Client: The target is Immunity protein 40 domain-containing protein, from Bacteroidales: MLTGFIASLCLSSKKSKSDRTLKSVSLELLGVNGFAYPRKEALKIANRYFNSNKSILGGDVYKLVNGRIESTSDSWYCDRKVSESSYDYVVRSYHIAYDYIRDYPDKANTFFSIVIEQIEDEI

The starting nanobody is: QVQLQESGGGLVQAGGSLRLSCAASGNIFRIYVMGWYRQAPGKEREFVASITSGGYTFYADSVKGRFTISRDNAKNTVYLQMNSLKPEDTAVYYCAVMARLRNSGGLGRRYWGQGTQVTVSS

Co-folded model of the target and the binder:
Amino acid sequence: MLTGFIASLCLSSKKSKSDRTLKSVSLELLGVNGFAYPRKEALKIANRYFNSNKSILGGDVYKLVNGRIESTSDSWYCDRKVSESSYDYVVRSYHIAYDYIRDYPDKANTFFSIVIEQIEDEI
Amino acid sequence: QVQLQESGGGLVQAGGSLRLSCAASGNIFRIYVMGWYRQAPGKEREFVASITSGGYTFYADSVKGRFTISRDNAKNTVYLQMNSLKPEDTAVYYCAVMARLRNSGGLGRRYWGQGTQVTVSS
Repeated sequence: MLTGFIASLCLSSKKSKSDRTLKSVSLELLGVNGFAYPRKEALKIANRYFNSNKSILGGDVYKLVNGRIESTSDSWYCDRKVSESSYDYVVRSYHIAYDYIRDYPDKANTFFSIVIEQIEDEI
Repeated sequence: QVQLQESGGGLVQAGGSLRLSCAASGNIFRIYVMGWYRQAPGKEREFVASITSGGYTFYADSVKGRFTISRDNAKNTVYLQMNSLKPEDTAVYYCAVMARLRNSGGLGRRYWGQGTQVTVSS
């Protein structure tokens, strides 16, 4: 069974306004350090990671329901191949993340978190 | 940190079966992929099988039809049922998970178990 089947759907998303500072949502209610972002901001963040040579391991989809952030259980991942160079992984993982976020079925109050690879030397 | 505990290895005759288990514990928010790799003496570690949180499975060509991967999301545990075992399956089998911890912000990584020996005699 392919959970990523949702990733093949093509939908457009448009927020009623482009207020980037109002759209992050803390994940603290789920017990997680971090934030989730609406589609447009998430795509900018993915591009920023790509331009910083960061690999995107995957991410998660959330919805804001009655003022509370909730997981949808939808996620994507990009596992590094055994022979893949770091640069090739950065490129491939960016495209997988970008396409998933762009094509995710458009529903109101949808938010994305992006998980980047922790380099082995980082603690 | 993540702790991965493999079990179920051992010695078995060709044609036999073994079932490997690996339980993940720690301050885990999400496990995206769980899987198995193996390393025989003098060889590089190679991919065996993996399963996503949604149950989608992948297998190396050398094990398709003989090995079955499954997972219990409630227990953060992955299983590898190995049937029709051959001497060339002899290796140390490593559990691997690709995960995000609750306290790592937006960072994730692959974690490895200590390995469990599988030996298939002819």

Consultant: All structures and binding outcomes here are predicted rather than measured.

Client: The first trial changes the binder by Val33→Phe, Phe58→Asp and Met98→Phe, numbering sequentially. On the target, Val33 rests against Tyr77, Phe58 grazes it, and Met98 contacts Leu57 and Asp79. What happens?

Consultant: The combination is predicted to be severely damaging, and no reliable binding arrangement emerges. The new rings may crowd this patch, though no single change can be blamed.

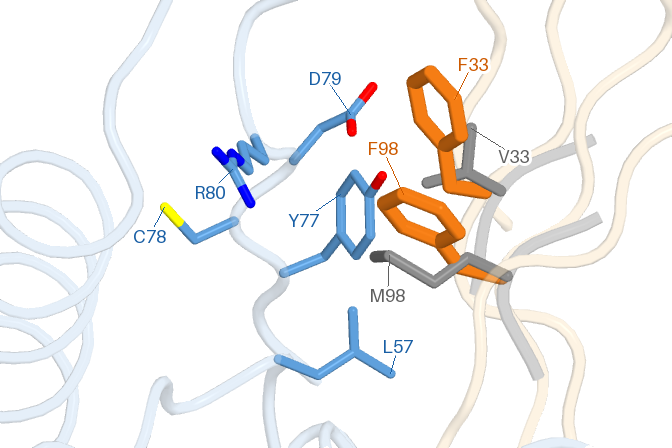
Met98→Phe and Val33→Phe near target Leu57, Tyr77 and Asp79, with old side chains gray, new ones orange and target residues blue. Here and below, any dashes link polar atoms that lie close in one sampled model; only those that persist from model to model count as bonds in the text.

Client: What about Tyr32→Arg, Arg109→Lys and Arg110→Ile? Tyr32 hydrogen-bonds to target Asp60, Arg109 contacts target Gln118, and Arg110 forms a salt bridge with target Asp79.

Consultant: This is a far poorer predicted binder, with no dependable placement. Isoleucine cannot keep the salt bridge, which may contribute.

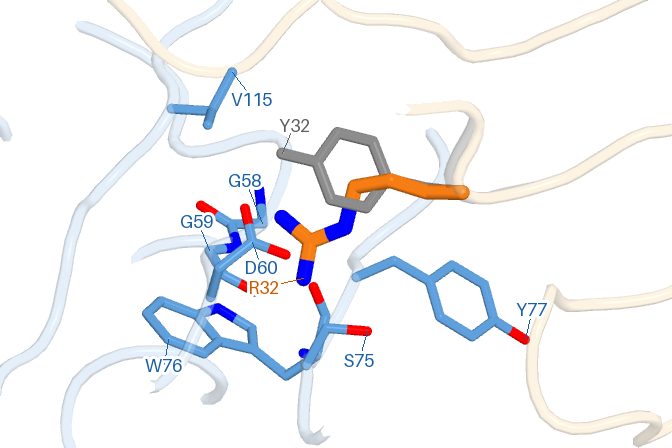
Tyr32→Arg overlaid on the earlier pose, near target Asp60 and Tyr77.

Client: And Arg30→Glu, Gly55→Arg and Arg110→Ser? Arg30 pairs with target Asp60 and hydrogen-bonds to target Ser71, Gly55 has no consistent partner, and Arg110 pairs with target Asp79.

Consultant: Expect a much weaker binder. Its position is uncertain, but both salt bridges would go, and glutamate probably repels the target's Asp60.

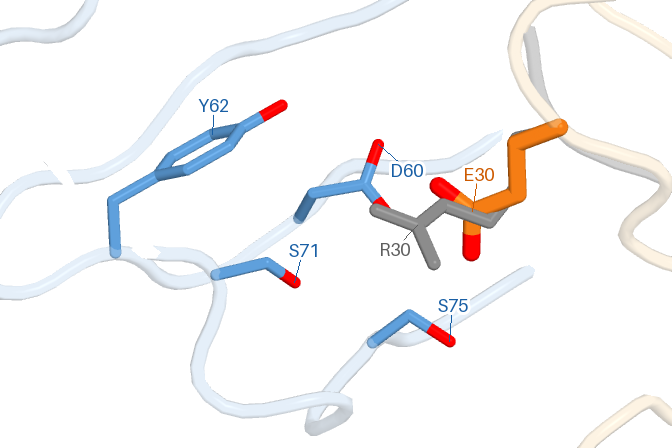
Arg30→Glu overlaid on the earlier pose, near target Asp60 and Ser71.

Client: Next come Phe29→Val and Arg110→Pro. Phe29 lies against target Val32 and Tyr62, while Arg110 bridges to target Asp79.

Consultant: These are predicted to be very damaging, leaving no convincing complex. Valine may be too short for that patch, while proline removes a charge and constrains the backbone.

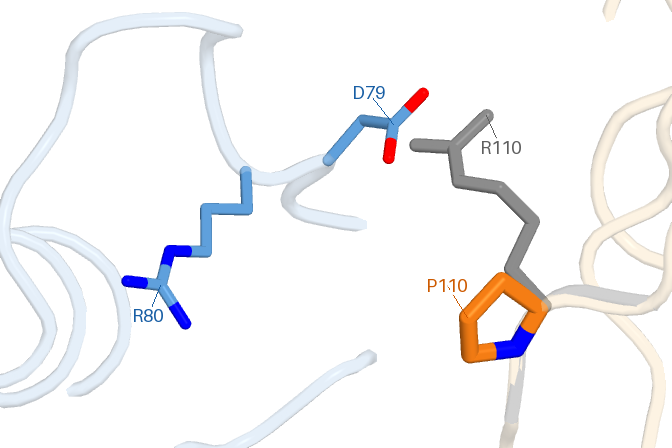
Arg110→Pro overlaid on the earlier pose, near target Asp79 and Arg80.

Client: How do Val33→Thr and Arg110→Glu fare? The old residues meet target Tyr77 and Asp79, respectively.

Consultant: They give a much poorer predicted binder that cannot be placed reliably. Putting an acid opposite the target's Asp79 is a plausible cause.

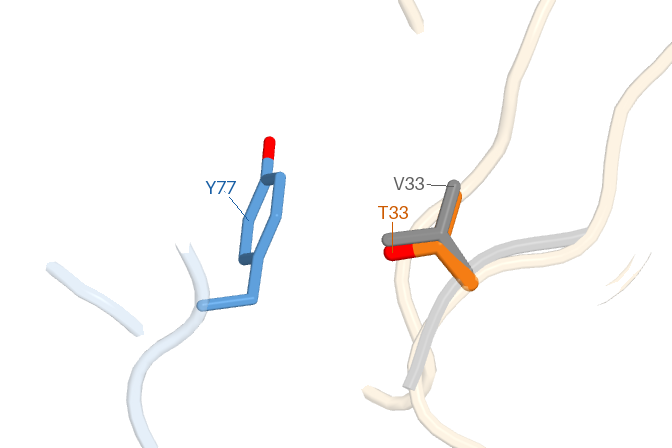
Val33→Thr overlaid on the earlier pose, beside target Tyr77.

Client: What about Tyr56→Arg and Arg110→Lys? Tyr56 makes no lasting contact, and Arg110 has its salt bridge to target Asp79.

Consultant: The pair is predicted to be advantageous, and this design becomes the template for further changes. Lys110 keeps the bridge, Arg56 has no consistent partner, and binder Tyr32 gains contact with target Tyr77. Positive charge at 110 seems to matter, but the contacts do not reveal which change brings the gain.

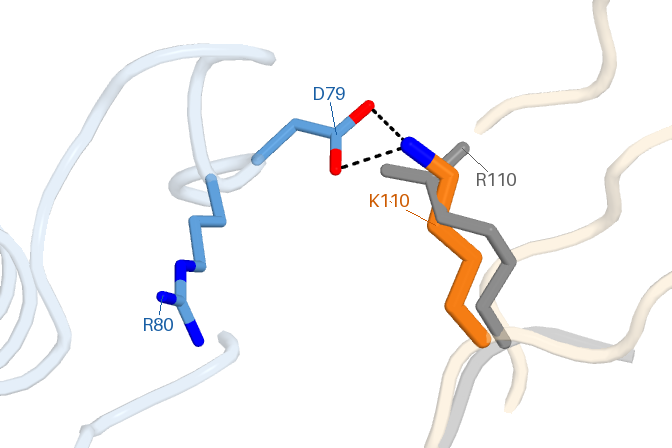
Arg110→Lys beside target Asp79 and Arg80.

Client: And Phe29→Met with Met98→Leu? In the template, Phe29 contacts target Val32 and Tyr62, and Met98 contacts target Leu57, Tyr77 and Asp79.

Consultant: This is a better predicted binder and the new template. Both positions keep their partners, and Met29 also reaches target Asp60. Flexible methionine and compact leucine may fit these surfaces more closely.

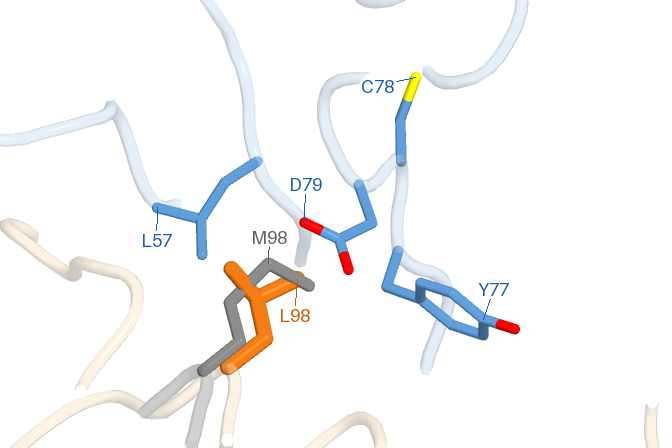
Met98→Leu beside target Leu57, Tyr77 and Asp79.

Client: Next are Gly108→Arg and Arg109→Ser. Gly108 hydrogen-bonds, backbone to backbone, with target Ile116 and Gln118. Arg109 contacts target Gln118 and now pairs with target Glu120.

Consultant: A far weaker binder is expected, with no trustworthy arrangement. A bulky side chain at 108 may force the paired backbones apart.

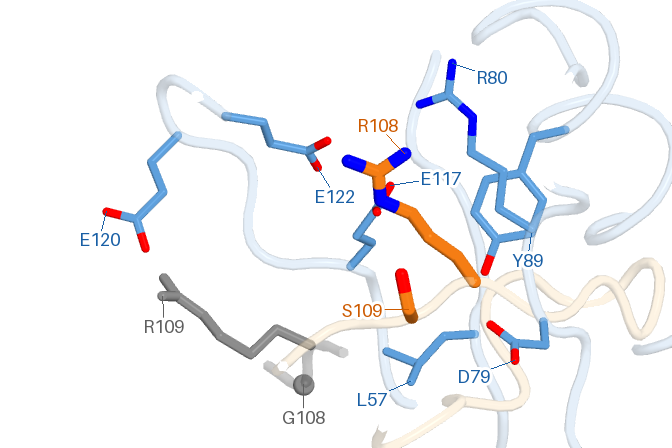
Gly108→Arg and Arg109→Ser overlaid on the earlier pose, near target Leu57, Glu117 and Glu120.

Client: What of Gly105→Val and Gly106→Ser? Gly105 brushes target Asn33, and Gly106 pairs its backbone with target Ile116.

Consultant: Together they are predicted to be highly damaging, and the complex is unresolved. This loop, CDR3, may need backbone angles that glycine adopts most easily.

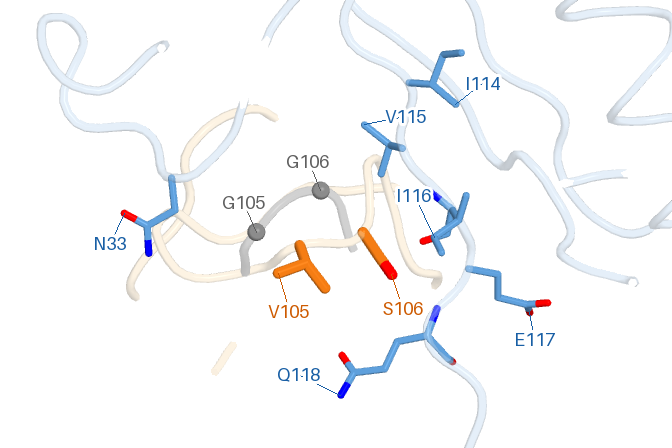
Gly105→Val and Gly106→Ser overlaid on the earlier pose, near target Asn33 and Ile116.

Client: And Gly106→Met with Arg109→Gln? Gly106 bonds to the backbone of target Ile116, while Arg109 meets target Gln118 and Glu120.

Consultant: That is a far poorer predicted binder, and it sits differently. Met106 rests on target Val32, and Gln109 skims target Gly31 and Val32. Losing the glycine may disfavor the original backbone pairing.

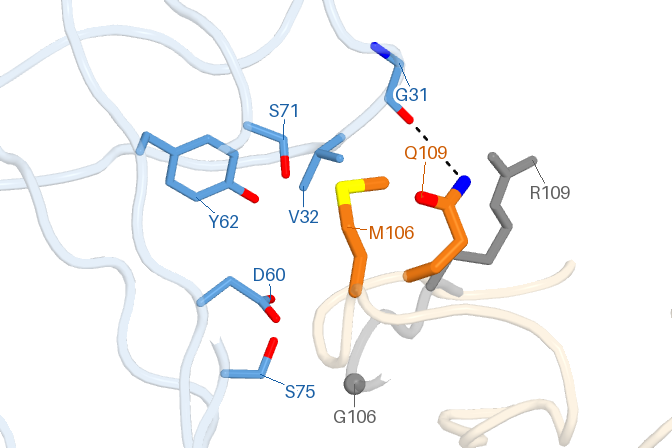
Gly106→Met and Arg109→Gln near target Gly31 and Val32, with the old binder overlaid on the new pose.

Client: How about Met29→Tyr, Arg100→Ser and Arg109→Asn? Met29 contacts target Val32, Asp60 and Tyr62. Arg100 hydrogen-bonds to target Asn33 and Ser113, pairs with Asp60 and touches Val115. Arg109 meets target Gln118 and Glu120.

Consultant: This is expected to be a stronger binder and becomes the template. Tyr29 contacts target Val32 and hydrogen-bonds to target Tyr62, Ser100 retains target Val115, and Asn109 bonds to the backbone of target Gln118. Binder Arg102 and Asn103 gain hydrogen bonds to target Gly31 and Asn33, respectively. Closer seating of the loop may outweigh the lost salt bridges, though no change is tested alone.

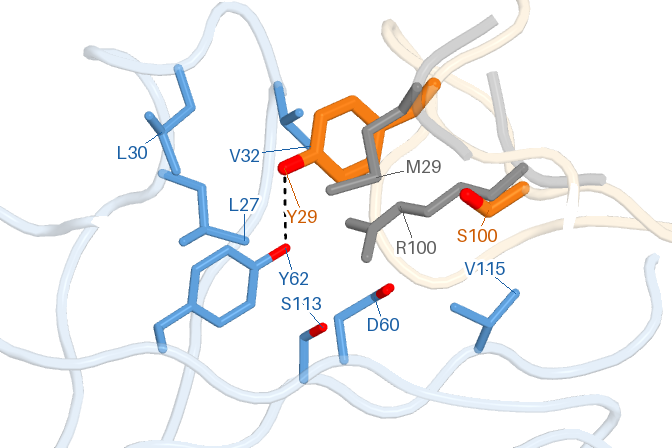
Arg100→Ser and Met29→Tyr near target Val32, Tyr62 and Val115.

Client: Next are Arg102→Lys, Gly106→Asn and Gly108→His. Arg102 bonds to the target backbone at Leu30, Gly31 and Asn33. Both glycines bond to target Ile116, and Gly108 also to target Gln118.

Consultant: The set is predicted to be severely damaging, with no credible placement. Side chains replacing the glycines may again obstruct backbone pairing.

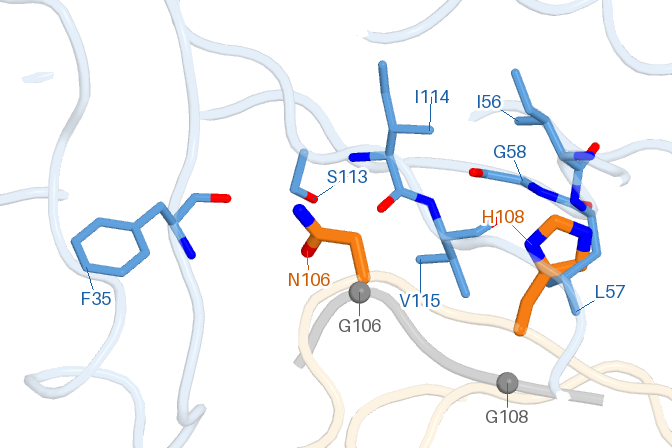
Gly108→His and Gly106→Asn overlaid on the earlier pose, near target Leu57, Ile114 and Val115.

Client: What about Tyr32→Arg and Leu101→Phe? Tyr32 lies against target Leu57, Asp60, Ser75 and Tyr77, hydrogen-bonding to that aspartate. Leu101 grazes target Gln118.

Consultant: The result is a much poorer predicted binder of uncertain position. Both trials containing Arg32 fare badly, suggesting that a positive charge cannot replace the ring's fit.

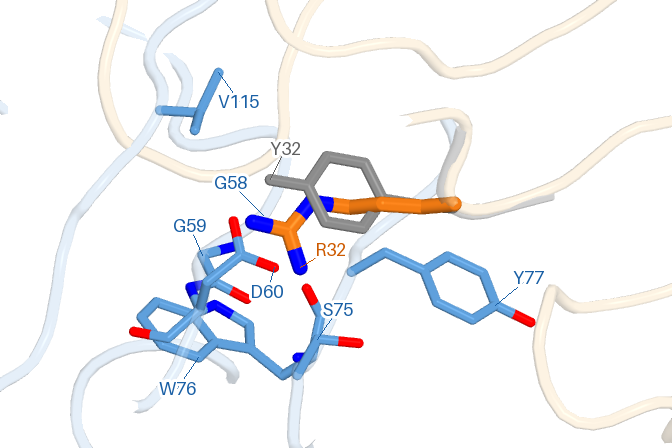
Tyr32→Arg overlaid on the earlier pose, near target Asp60, Ser75 and Tyr77.

Client: And Leu101→Arg, Asn109→Thr and Tyr111→Phe? Asn109 bonds to the backbone of target Gln118, a residue the other two only brush.

Consultant: Expect a far weaker binder, without a settled arrangement. Threonine may miss the hydrogen bond, but the contacts hardly explain so large a drop.

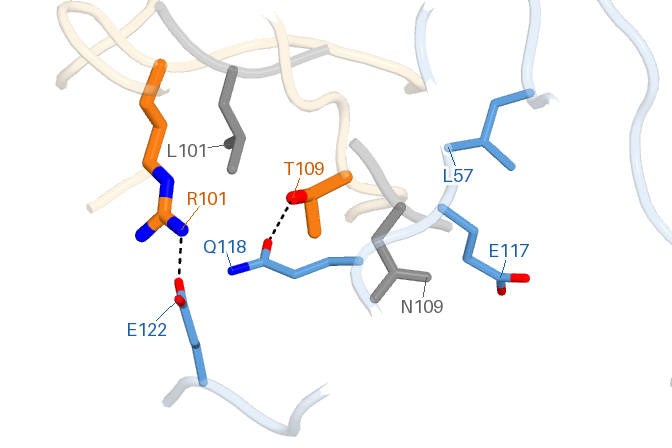
Asn109→Thr and Leu101→Arg near target Glu117 and Gln118.

Client: How do Leu107→Phe and Asn109→Ser fare? Leu107 rests against target Ile116 and Gln118, and Asn109 bonds to the latter's backbone.

Consultant: They are predicted to be very damaging, and no reliable complex results. Phenylalanine may be too bulky, or serine too short.

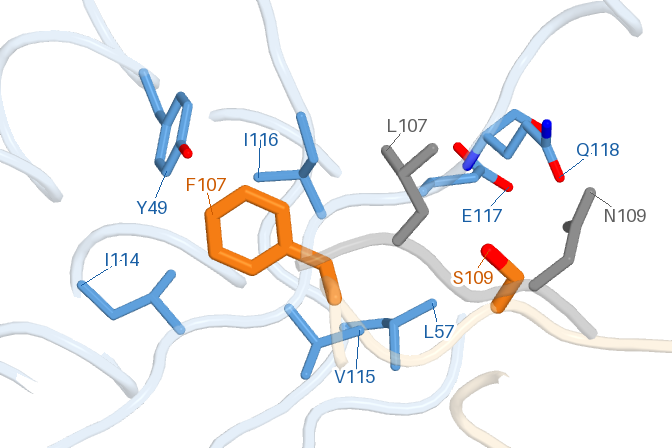
Leu107→Phe and Asn109→Ser overlaid on the earlier pose, near target Ile116 and Gln118.

Client: Which design is best overall?

Consultant: The one carrying Phe29→Tyr, Tyr56→Arg, Met98→Leu, Arg100→Ser, Arg109→Asn and Arg110→Lys. It is a far better predicted binder than the start, with a confidently modelled interface: QVQLQESGGGLVQAGGSLRLSCAASGNIYRIYVMGWYRQAPGKEREFVASITSGGRTFYADSVKGRFTISRDNAKNTVYLQMNSLKPEDTAVYYCAVLASLRNSGGLGNKYWGQGTQVTVSS

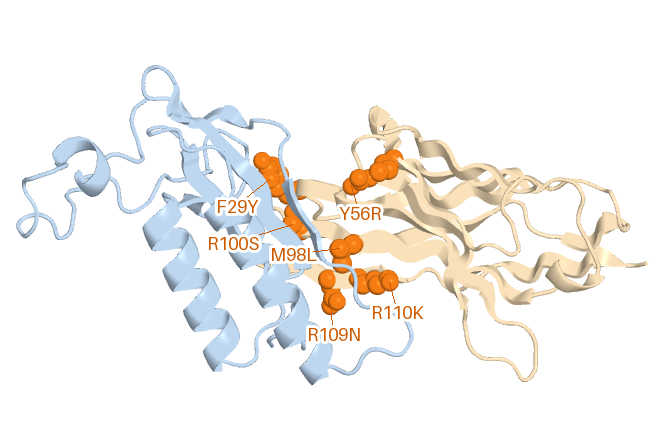
The final complex, with the target pale blue, the binder pale orange and side chains that differ from the start as orange spheres.

Client: So what does this target want from a binder?

Consultant: The predictions favor a CDR3 that pairs its backbone with target Ile116 and Gln118 through Gly106 and Gly108, supported by Leu107 and Asn109, while Arg102 holds the target loop from Leu30 to Asn33. They also favor positive side chains at binder positions 30 and 110, facing target Asp60 and Asp79.

Around target Tyr77, they favor the binder's aromatic Tyr32 and modest hydrophobic residues at 33 and 98. A large side chain at binder position 29 suits target Val32 and Tyr62, while a small serine suffices at 100.

Since changes always come in groups, individual preferences remain inferences. Still, the predictions argue against replacing the CDR3 glycines, removing the positive charges at 30 and 110, putting arginine at 32, or adding rings at 33, 98 and 107.